# Substitutions in a minibinder against a pentapeptide repeat-containing protein

The target is a pentapeptide repeat-containing protein.

Target sequence: MEDLIHIQKTFEKIVFIDKRVNNREFEDCIFKNCDFSNSDFSNNTFMDCEFIDCNLSMTQLLGTSLKTVNFTNCKLMGIQFHSCTDFLFGVNFQDCVLDYSSFSNKKMPKTKFNNCSMKEVSFIGTILTQSVFDNCNLEGAIFNDTQLKEVNFLTAYNYKIDPEYNPMKKARFSSQGIPGLLDKYDIKIQ

Starting binder: MSDERYIYDVYDDDGDEVEIEVIFSPGGDTEDNLDSLEFMKDVYREEYGDPVDEPMEEVMEIVRER

This is the structural model for those sequences.
């Protein structure tokens, strides 16, 4: 009988390519130096977990709960976070590659992204109130119908955000980032 | 010190050849290594069936005896 509930475990150097890890609960677990790329991690629960130095690119998360999960120095390319369950969804990212991932329609206020590459990430319909993008590359990131109230973009760069379609009351931008709010007007800034 | 790599070929319940690769750091915590190996065994067993038990137990015994 497999053990489907993992509490206070540290998993190191696991390589799962194209594997299925489903219907499991992980509480207070640490995943370190693991490669889970292209694996099916659907229908799991992760609560108070950390992923450190892991490759999770193209991993499937359909129906998975992420409750207070921190990612440090991870590759998270092409992750469809929108497919995760909504209840208590909570993630934070430090030194991660999130290129081509989606957070569409997620409620994620007070979320921290530090030193992340976020090229072509989707935030369509996302609630990001009071979130922080610290030293993040947002090239091609899609903001449409995104709640940006009190979001900190001071050190973020390469973003293009239309203020008419993305509420941003009290959001903070650097002066160098302001042209990204004017992109829709096709003007020349010299 | 380099990571240790163990590669096993087994035949699953359908007769298909399956490669099992296990990597761990020789200086790592023995209990963490064994917890990782137990998790891997469970995942491989769900996919390939009972034939994975013997090679996985061999690796776990190597880790216990270091």
């Amino acid at each position: 009988m497999e053990d489907l509930i993992h509490i206070q475990k540290t998993f190191e150097k696991i390589v799962f390519i194209d594997k299925r890890v489903n219907n499991r609960e992980f509480e207070d677990c640490i995943f370190k130096n693991c490669d889970f790329s292209n694996s099916d991690f659907s229908n799991n629960t992760f609560m108070d977990c950390e992923f450190i130095d892991c490759n999770l690119s193209m991993t499937q998360l359909l129906g998975t709960s992420l409750k207070t999960v921190n990612f440090t120095n991870c590759k998270l390319m092409g992750i469809q976070f929108h497919s995760c369950t909504d209840f208590l969804f909570g993630v934070n990212f430090q030194d991660c590659v999130l290129d081509y991932s989606s957070f569409s329609n997620k409620k994620m206020p007070k979320t921290k992204f530090n030193n992340c590459s976020m090229k072509e990430v989707s935030f369509i319909g996302t609630i990001l109130t009071q979130s922080v993008f610290d030293n993040c590359n947002l090239e091609g990131a899609i903001f449409n119908d995104t709640q940006l109230k009190e979001v900190n973009f001071l050190t973020a760069y390469n973003y293009k955000i239309d203020p008419e379609y993305n509420p941003m009351k009290k959001a903070r931008f650097s002066s160098q980032g302001i042209p990204g709010l004017l992109d829709k007007y096709d003007i020349k800034i010299q | 010190m380099s990571d240790e790599r163990y590669i096993y070929d087994v035949y699953d319940d359908d007769g298909d050849e399956v490669e099992i690769e296990v990597i761990f750091s020789p200086g790592g915590d023995t209990e963490d290594n064994l917890d990782s190996l137990e998790f891997m065994k469970d995942v491989y067993r769900e996919e390939y069936g009972d034939p994975v038990d013997e090679p996985m137990e061999e690796v776990m015994e190597i880790v216990r005896e270091r």

All structures and effects described here come from computer prediction, and none has been measured.

## Variant 1: D35T

D35T is predicted to be severely damaging, and the starting design remains the incumbent. Asp35, in the binder's first helix, forms a salt bridge with target Lys9. With threonine there, the binder has no reliable placement on the target. Threonine lacks the charge, and its branching close to the backbone suits a helix poorly, so either property could be responsible.

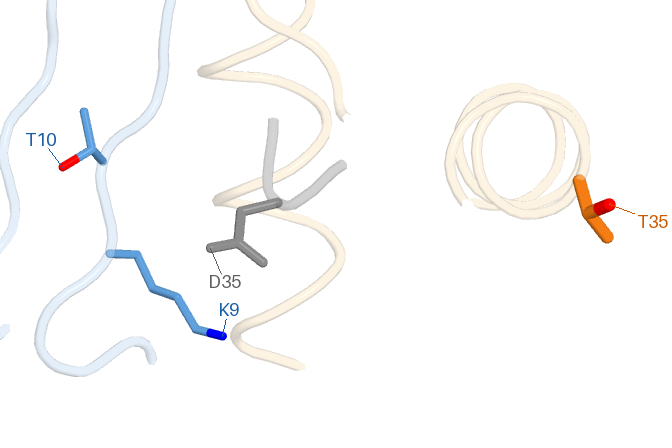
D35T near target Lys9 and Thr10, with the variant overlaid on the earlier pose, the old side chain in gray, the new in orange and target residues in blue. Dashes in these pictures mark polar contacts in a single prediction; a bond that most other predictions lack is treated as absent in the text.

## Variant 2: Y44L

The predicted effect of Y44L is strongly negative. Tyr44, further along the first helix, rests against Phe16 and Lys19 in a loop region of the target. Leucine leaves the arrangement of the complex uncertain. It is still hydrophobic, which suggests that the site needs something more specific, perhaps a broad ring that can meet both the phenylalanine and the lysine's carbon chain.

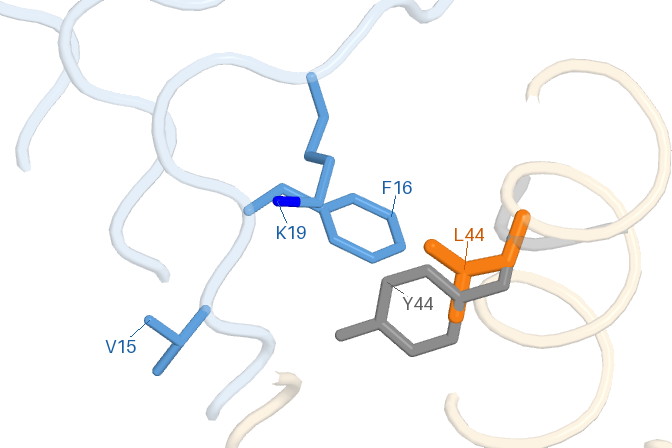
Y44L with target Val15, Phe16 and Lys19.

## Variant 3: D3R and D32E

Together, D3R and D32E come out far behind in the prediction. The binder's Asp3, in a loop, pairs with target Lys13, while Asp32, in the first helix, touches target Thr10 and lies near the negative Glu12. The variant yields no dependable complex. Arginine would turn the attraction to Lys13 into repulsion, and glutamate keeps a like charge near Glu12, but their contributions cannot be separated.

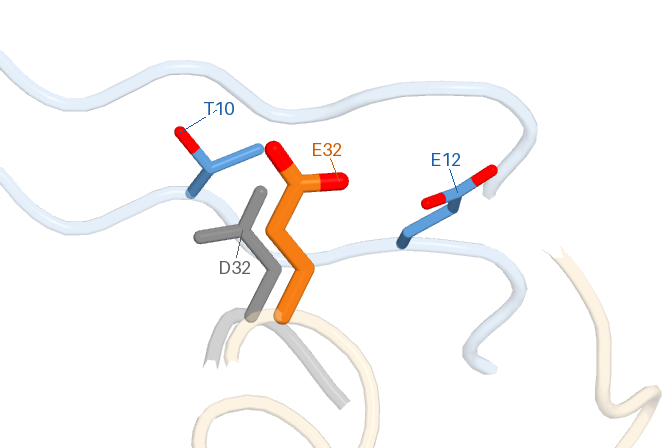
D32E with target Thr10 and Glu12.

## Variant 4: Y44V and Y48R

Y44V with Y48R is predicted to be highly damaging. In the incumbent, Tyr44 lies against target Phe16 and Lys19, and Tyr48, a helical turn later, hydrogen bonds to the same lysine. Without them, the prediction cannot place the binder with confidence. Valine covers even less surface than the leucine tried at position 44, and arginine would bring positive charge toward Lys19. Either might be enough.

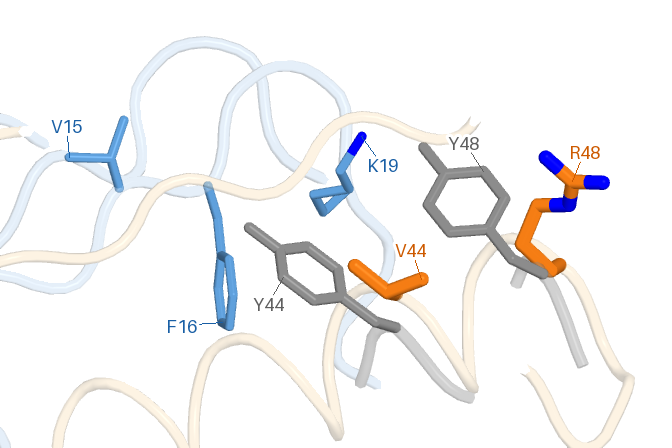
Y44V and Y48R overlaid on the earlier pose, with target Val15, Phe16 and Lys19.

## Variant 5: D32T, S36T and E47Q

The combination of D32T, S36T and E47Q comes out ahead in the prediction and becomes the incumbent. All three lie in the first helix. Thr32 keeps the contact with target Thr10 and now touches Glu12, without aspartate's like charge. Thr36 does what serine did, hydrogen bonding to the backbone of target Glu12 and touching Ile14.

Glu47 only grazed target Asp18 and Lys19, whereas Gln47 settles against target Arg20 and hydrogen bonds to its backbone. An amide can donate such a bond, which a carboxylate cannot. Both this bond and the relief of repulsion are plausible sources of the gain.

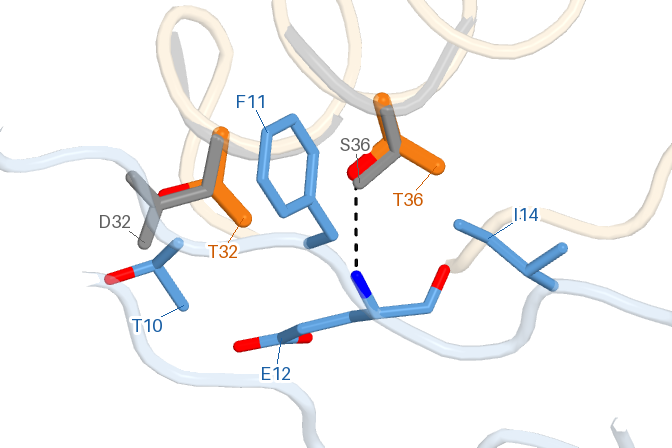
S36T and D32T with target Thr10, Phe11, Glu12 and Ile14.

## Variant 6: M40Q

M40Q is predicted to be tolerated, with no real gain, so the incumbent stays. Met40, midway along the first helix, lies against target Ile14 and Phe16, and glutamine keeps both contacts. The two side chains are similarly long and flexible, so reach may matter more here than a wholly nonpolar tip.

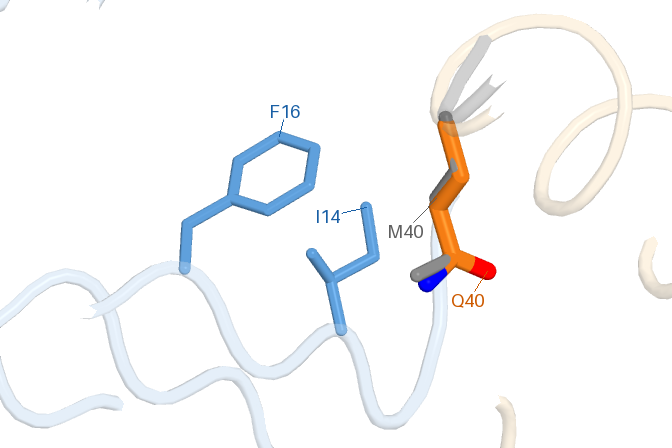
M40Q with target Ile14 and Phe16.

## Variant 7: E19A

For E19A the predicted effect is negative, and it is not kept. Position 19 is in the binder's second strand, where neither side chain makes lasting contact with the target. Elsewhere, binder Gln47 gains a hydrogen bond to the backbone of target Asp18, and binder Phe39 loses touch with target His6. These indirect shifts do not clearly explain the decline.

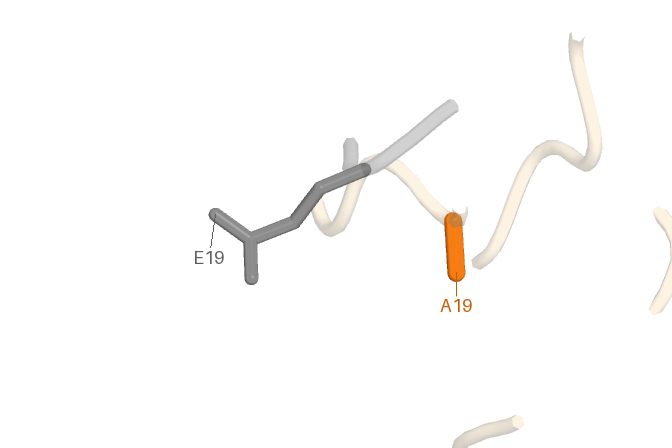
E19A with the old binder overlaid on the new pose and no target residue close enough to draw.

## Variant 8: F39H, D42T and Y48K

F39H, D42T and Y48K together fall far behind in the prediction. All three alter the first helix. Phe39 nestles among target His6, Phe11, Ile14, Phe16, Arg24 and Phe26, a largely hydrophobic patch. Asp42 forms a salt bridge with target Arg24, though it also sits against the like-charged Glu2, and Tyr48 touches and hydrogen bonds to target Lys19.

No trustworthy complex emerges. Histidine is probably too polar for the patch, threonine gives up the salt bridge, and lysine would face another lysine, so there is no single culprit.

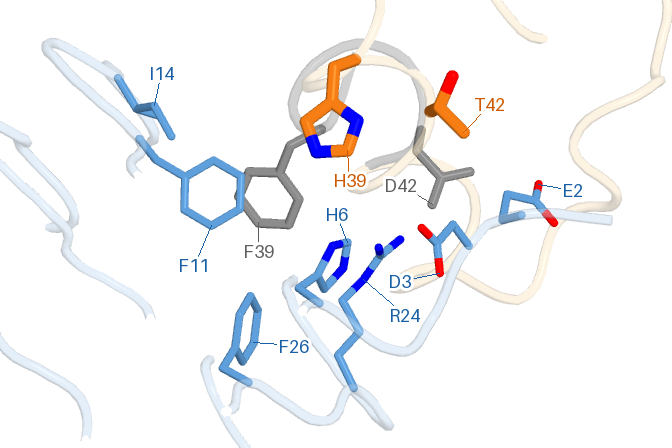
F39H and D42T overlaid on the earlier pose, with target Glu2, Asp3, His6, Phe11, Ile14, Arg24 and Phe26.

## Variant 9: M40P, D42T and Q47L

The set M40P, D42T and Q47L is predicted to be very damaging. The original residues supply contact with target Ile14 and Phe16, the salt bridge to Arg24 and the hydrogen bond to the Arg20 backbone, respectively. The variant's position on the target is unresolved. Proline is a natural suspect because it disrupts helices, but threonine and leucine also remove polar interactions.

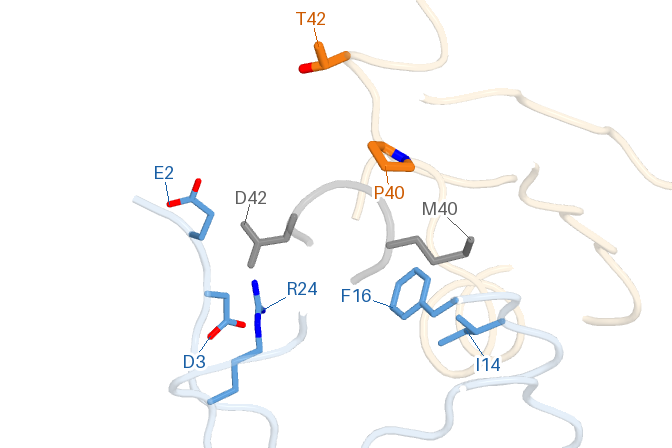
D42T and M40P overlaid on the earlier pose, with target Glu2, Asp3, Ile14, Phe16 and Arg24.

## Variant 10: D35G and F39Q

Pairing D35G with F39Q has a large negative predicted effect. Asp35 reaches target Lys9, and Phe39, one turn along, covers the patch around target Phe11, Ile14 and Phe26. The altered binder finds no convincing orientation. Glycine removes the charge and tends to loosen a helix, while glutamine offers a polar amide to a mostly nonpolar surface. Both may contribute.

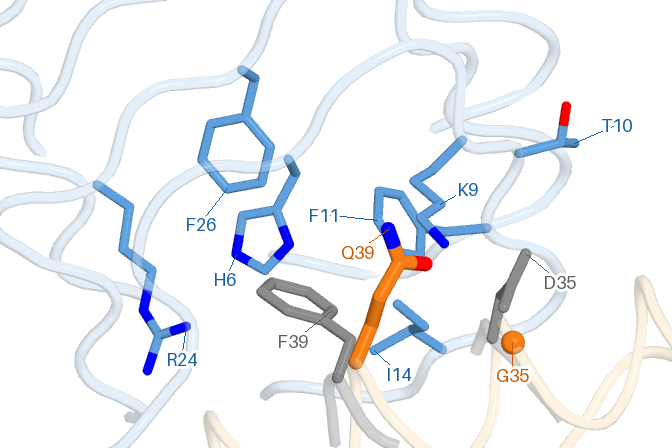
F39Q and D35G overlaid on the earlier pose, with target His6, Lys9, Thr10, Phe11, Ile14, Arg24 and Phe26.

## Variant 11: T36S

Reverting position 36 with T36S is predicted to be tolerated, with essentially no change, and the incumbent keeps threonine. Either residue hydrogen bonds to the backbone of target Glu12 and touches Ile14. The shared hydroxyl appears to be the useful feature, with the methyl adding little. The gain in variant 5 therefore probably came from position 32, position 47 or both.

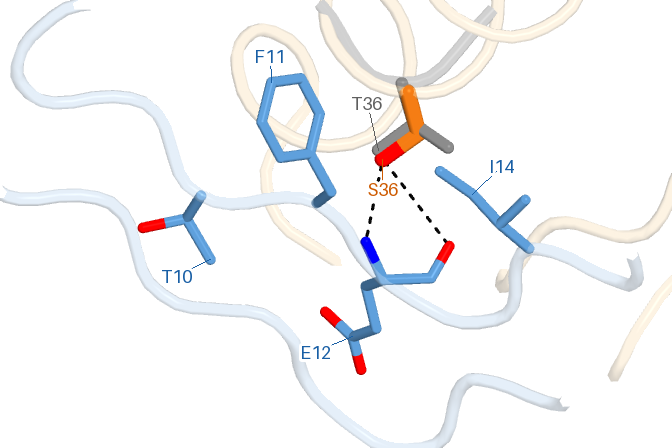
T36S with target Thr10, Phe11, Glu12 and Ile14.

## Variant 12: D35E, F39L and E46H

D35E, F39L and E46H are predicted to be heavily damaging in combination. Along the first helix, Asp35 pairs with target Lys9, Phe39 fills the hydrophobic patch, and Glu46 forms a salt bridge with target Arg24. The variant cannot be positioned reliably. Although D35E preserves charge and F39L preserves hydrophobicity, both change shape, and histidine removes the negative charge facing Arg24. Any of these could matter.

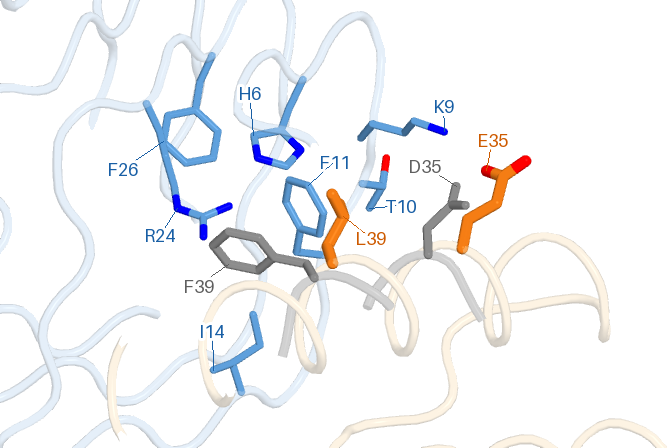
F39L and D35E overlaid on the earlier pose, with target His6, Lys9, Thr10, Phe11, Ile14, Arg24 and Phe26.

## Variant 13: M40Q and P51S

M40Q with P51S is predicted to be advantageous, making this variant the incumbent. Gln40 again takes over methionine's contacts with target Ile14 and Phe16. Position 51, in the binder's second helix, has no persistent target contact before or after. Since M40Q alone was neutral, the benefit seems to come from P51S or from the pairing. The contacts do not explain it, though replacing proline may ease the binder's own backbone.

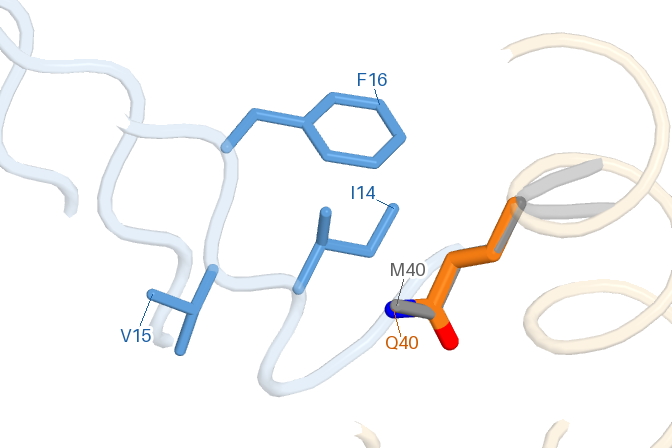
M40Q with target Ile14, Val15 and Phe16.

## Variant 14: E21L, D35N and Q47V

With E21L, D35N and Q47V, the predicted effect is sharply negative. Binder Glu21, in the second strand, touches target Val15, but leucine does not. Asn35 still meets target Lys9 but, being neutral, forms no salt bridge. Val47 loses glutamine's contact with target Lys19 and its hydrogen bond to the Arg20 backbone. Binder Phe39 also slips away from target His6. The decline may reflect these losses together, and a more hydrophobic side chain evidently does not guarantee more contact.

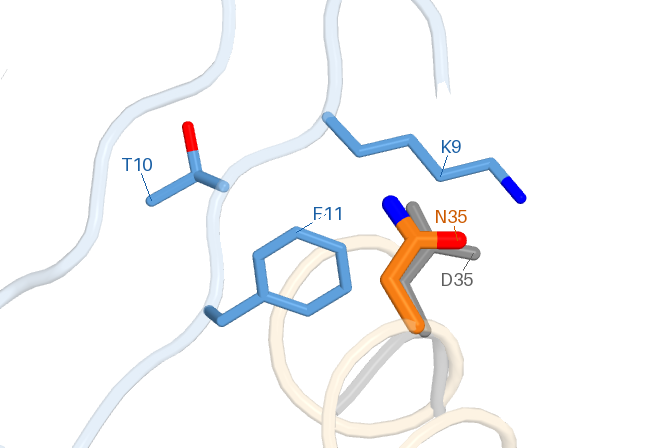
D35N with target Lys9, Thr10 and Phe11.

## Variant 15: T32I and D35T

T32I plus D35T comes out a long way behind in the prediction. In the incumbent, Thr32 rests on target Thr10 and Glu12, and Asp35 pairs with Lys9. The variant gives no credible arrangement of the two proteins. D35T was already severely damaging alone, so this says little about isoleucine at position 32.

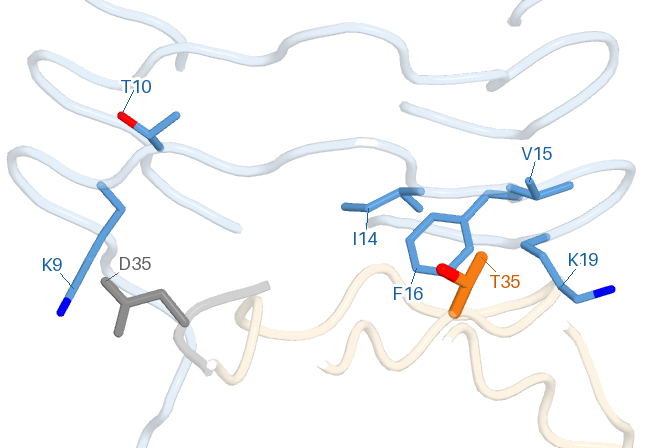
D35T overlaid on the earlier pose, with target Lys9, Thr10, Ile14, Val15, Phe16 and Lys19.

## Variant 16: T36M and D42F

The prediction places T36M with D42F far behind the incumbent. Thr36 hydrogen bonds to the backbone of target Glu12, and Asp42 pairs with target Arg24. After the substitutions, the binder's placement is in doubt. Methionine has no hydroxyl and may crowd a spot that suits serine and threonine, while phenylalanine replaces a charged partner with a bulky ring. Neither is tested alone.

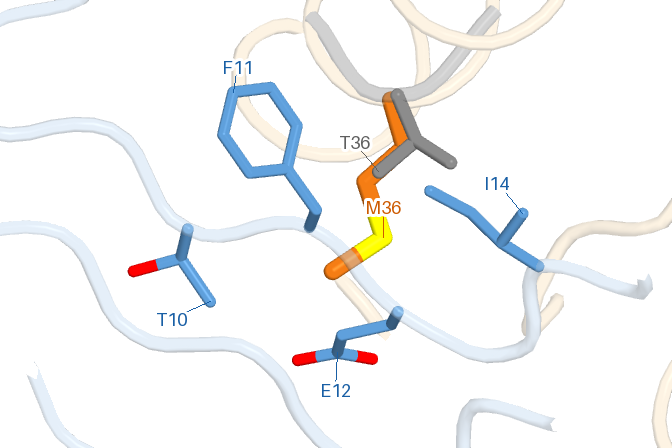
T36M overlaid on the earlier pose, with target Thr10, Phe11, Glu12 and Ile14.

## Variant 17: D12S and T32V

The predicted effect of D12S with T32V is positive, and both pass into the new incumbent. Binder position 12, in the first strand, has no stable target contact with either residue. Valine has nearly the shape of threonine and keeps its contacts with target Thr10 and Glu12, so position 32 apparently needs no hydroxyl.

Meanwhile, binder Asp35 loses its salt bridge to target Lys9, and binder Phe39 its contact with target His6. The contacts thus leave the gain unexplained, and they suggest that the value of Asp35 may go beyond that one bridge.

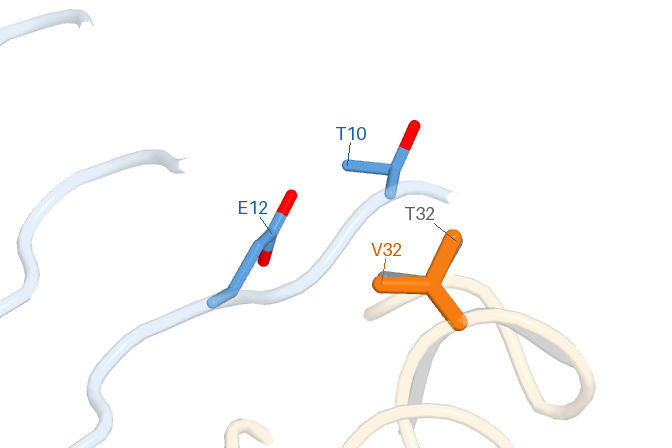
T32V with target Thr10 and Glu12.

## Variant 18: Y11E

Y11E comes out ahead in the prediction and replaces the incumbent. Neither tyrosine nor glutamate at this position in the binder's first strand holds a contact with the target. However, binder Asp35 regains its salt bridge to target Lys9, and binder Phe39 touches target His6 again while losing contact with target Val21. The benefit is presumably indirect, perhaps through a small shift in how the helix sits.

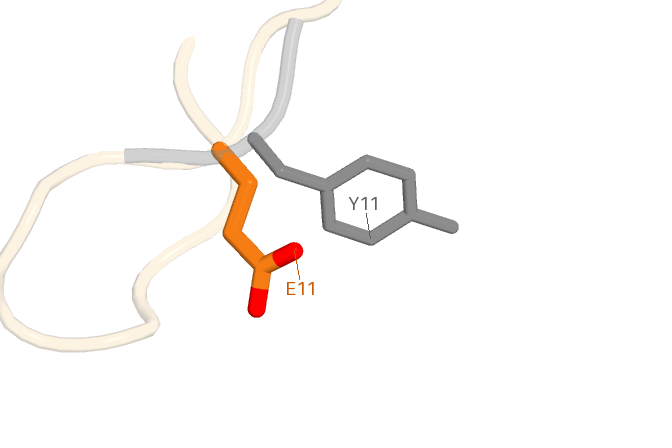
Y11E, with no target residue close enough to draw.

## The best design

Variant 18 is the best overall, carrying Y11E, D12S, D32V, S36T, M40Q, E47Q and P51S relative to the start. It comes out far ahead of the starting design in the prediction, and its interface is modelled with confidence.

Final binder: MSDERYIYDVESDDGDEVEIEVIFSPGGDTEVNLDTLEFQKDVYREQYGDSVDEPMEEVMEIVRER

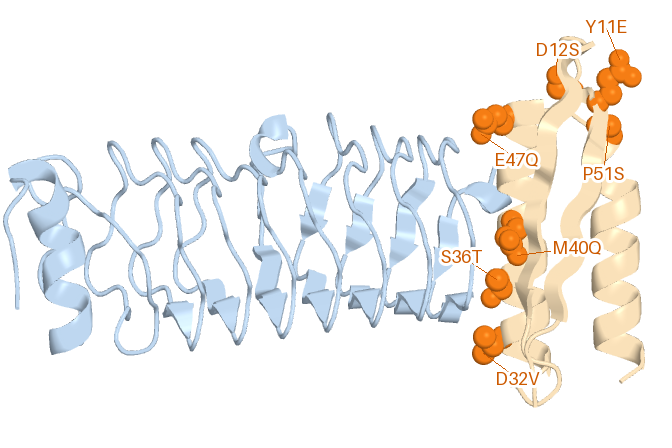
The whole final complex, with the target in pale blue, the binder in pale orange and the side chains that differ from the start as orange spheres.

## What this target wants from a binder

The predictions favor a helix that lays nonpolar side chains across the target's hydrophobic patch, with polar partners around it. Binder Phe39 sits at the center, against target Phe11, Ile14, Phe16 and Phe26, with binder Val43 alongside. Every variant replacing Phe39 fares much worse, though always with other substitutions present. The evidence is more direct for binder Tyr44, against target Phe16 and Lys19, and for binder Asp35, facing target Lys9, since a single substitution at either is severely damaging in the prediction.

Around these, the favored binder has a compact neutral residue at 32, serine or threonine at 36 for the target's Glu12 backbone, and methionine or glutamine at 40. It has glutamine at 47 for the target's Arg20 backbone and tyrosine at 48 beside target Lys19. Binder Asp3 and Glu46 supply negative partners for target Lys13 and Arg24. Binder Asp42 is kept, though it ends up near the like-charged target Asp3.

The predictions argue against trading the interface aromatics for smaller side chains or removing Asp35. Combined substitutions also suggest avoiding positive charges opposite the target's lysines, proline within the contact helix and bulk at position 36. Positions away from the interface still deserve attention, since Y11E helps and E19A hurts in the prediction without either holding a contact with the target.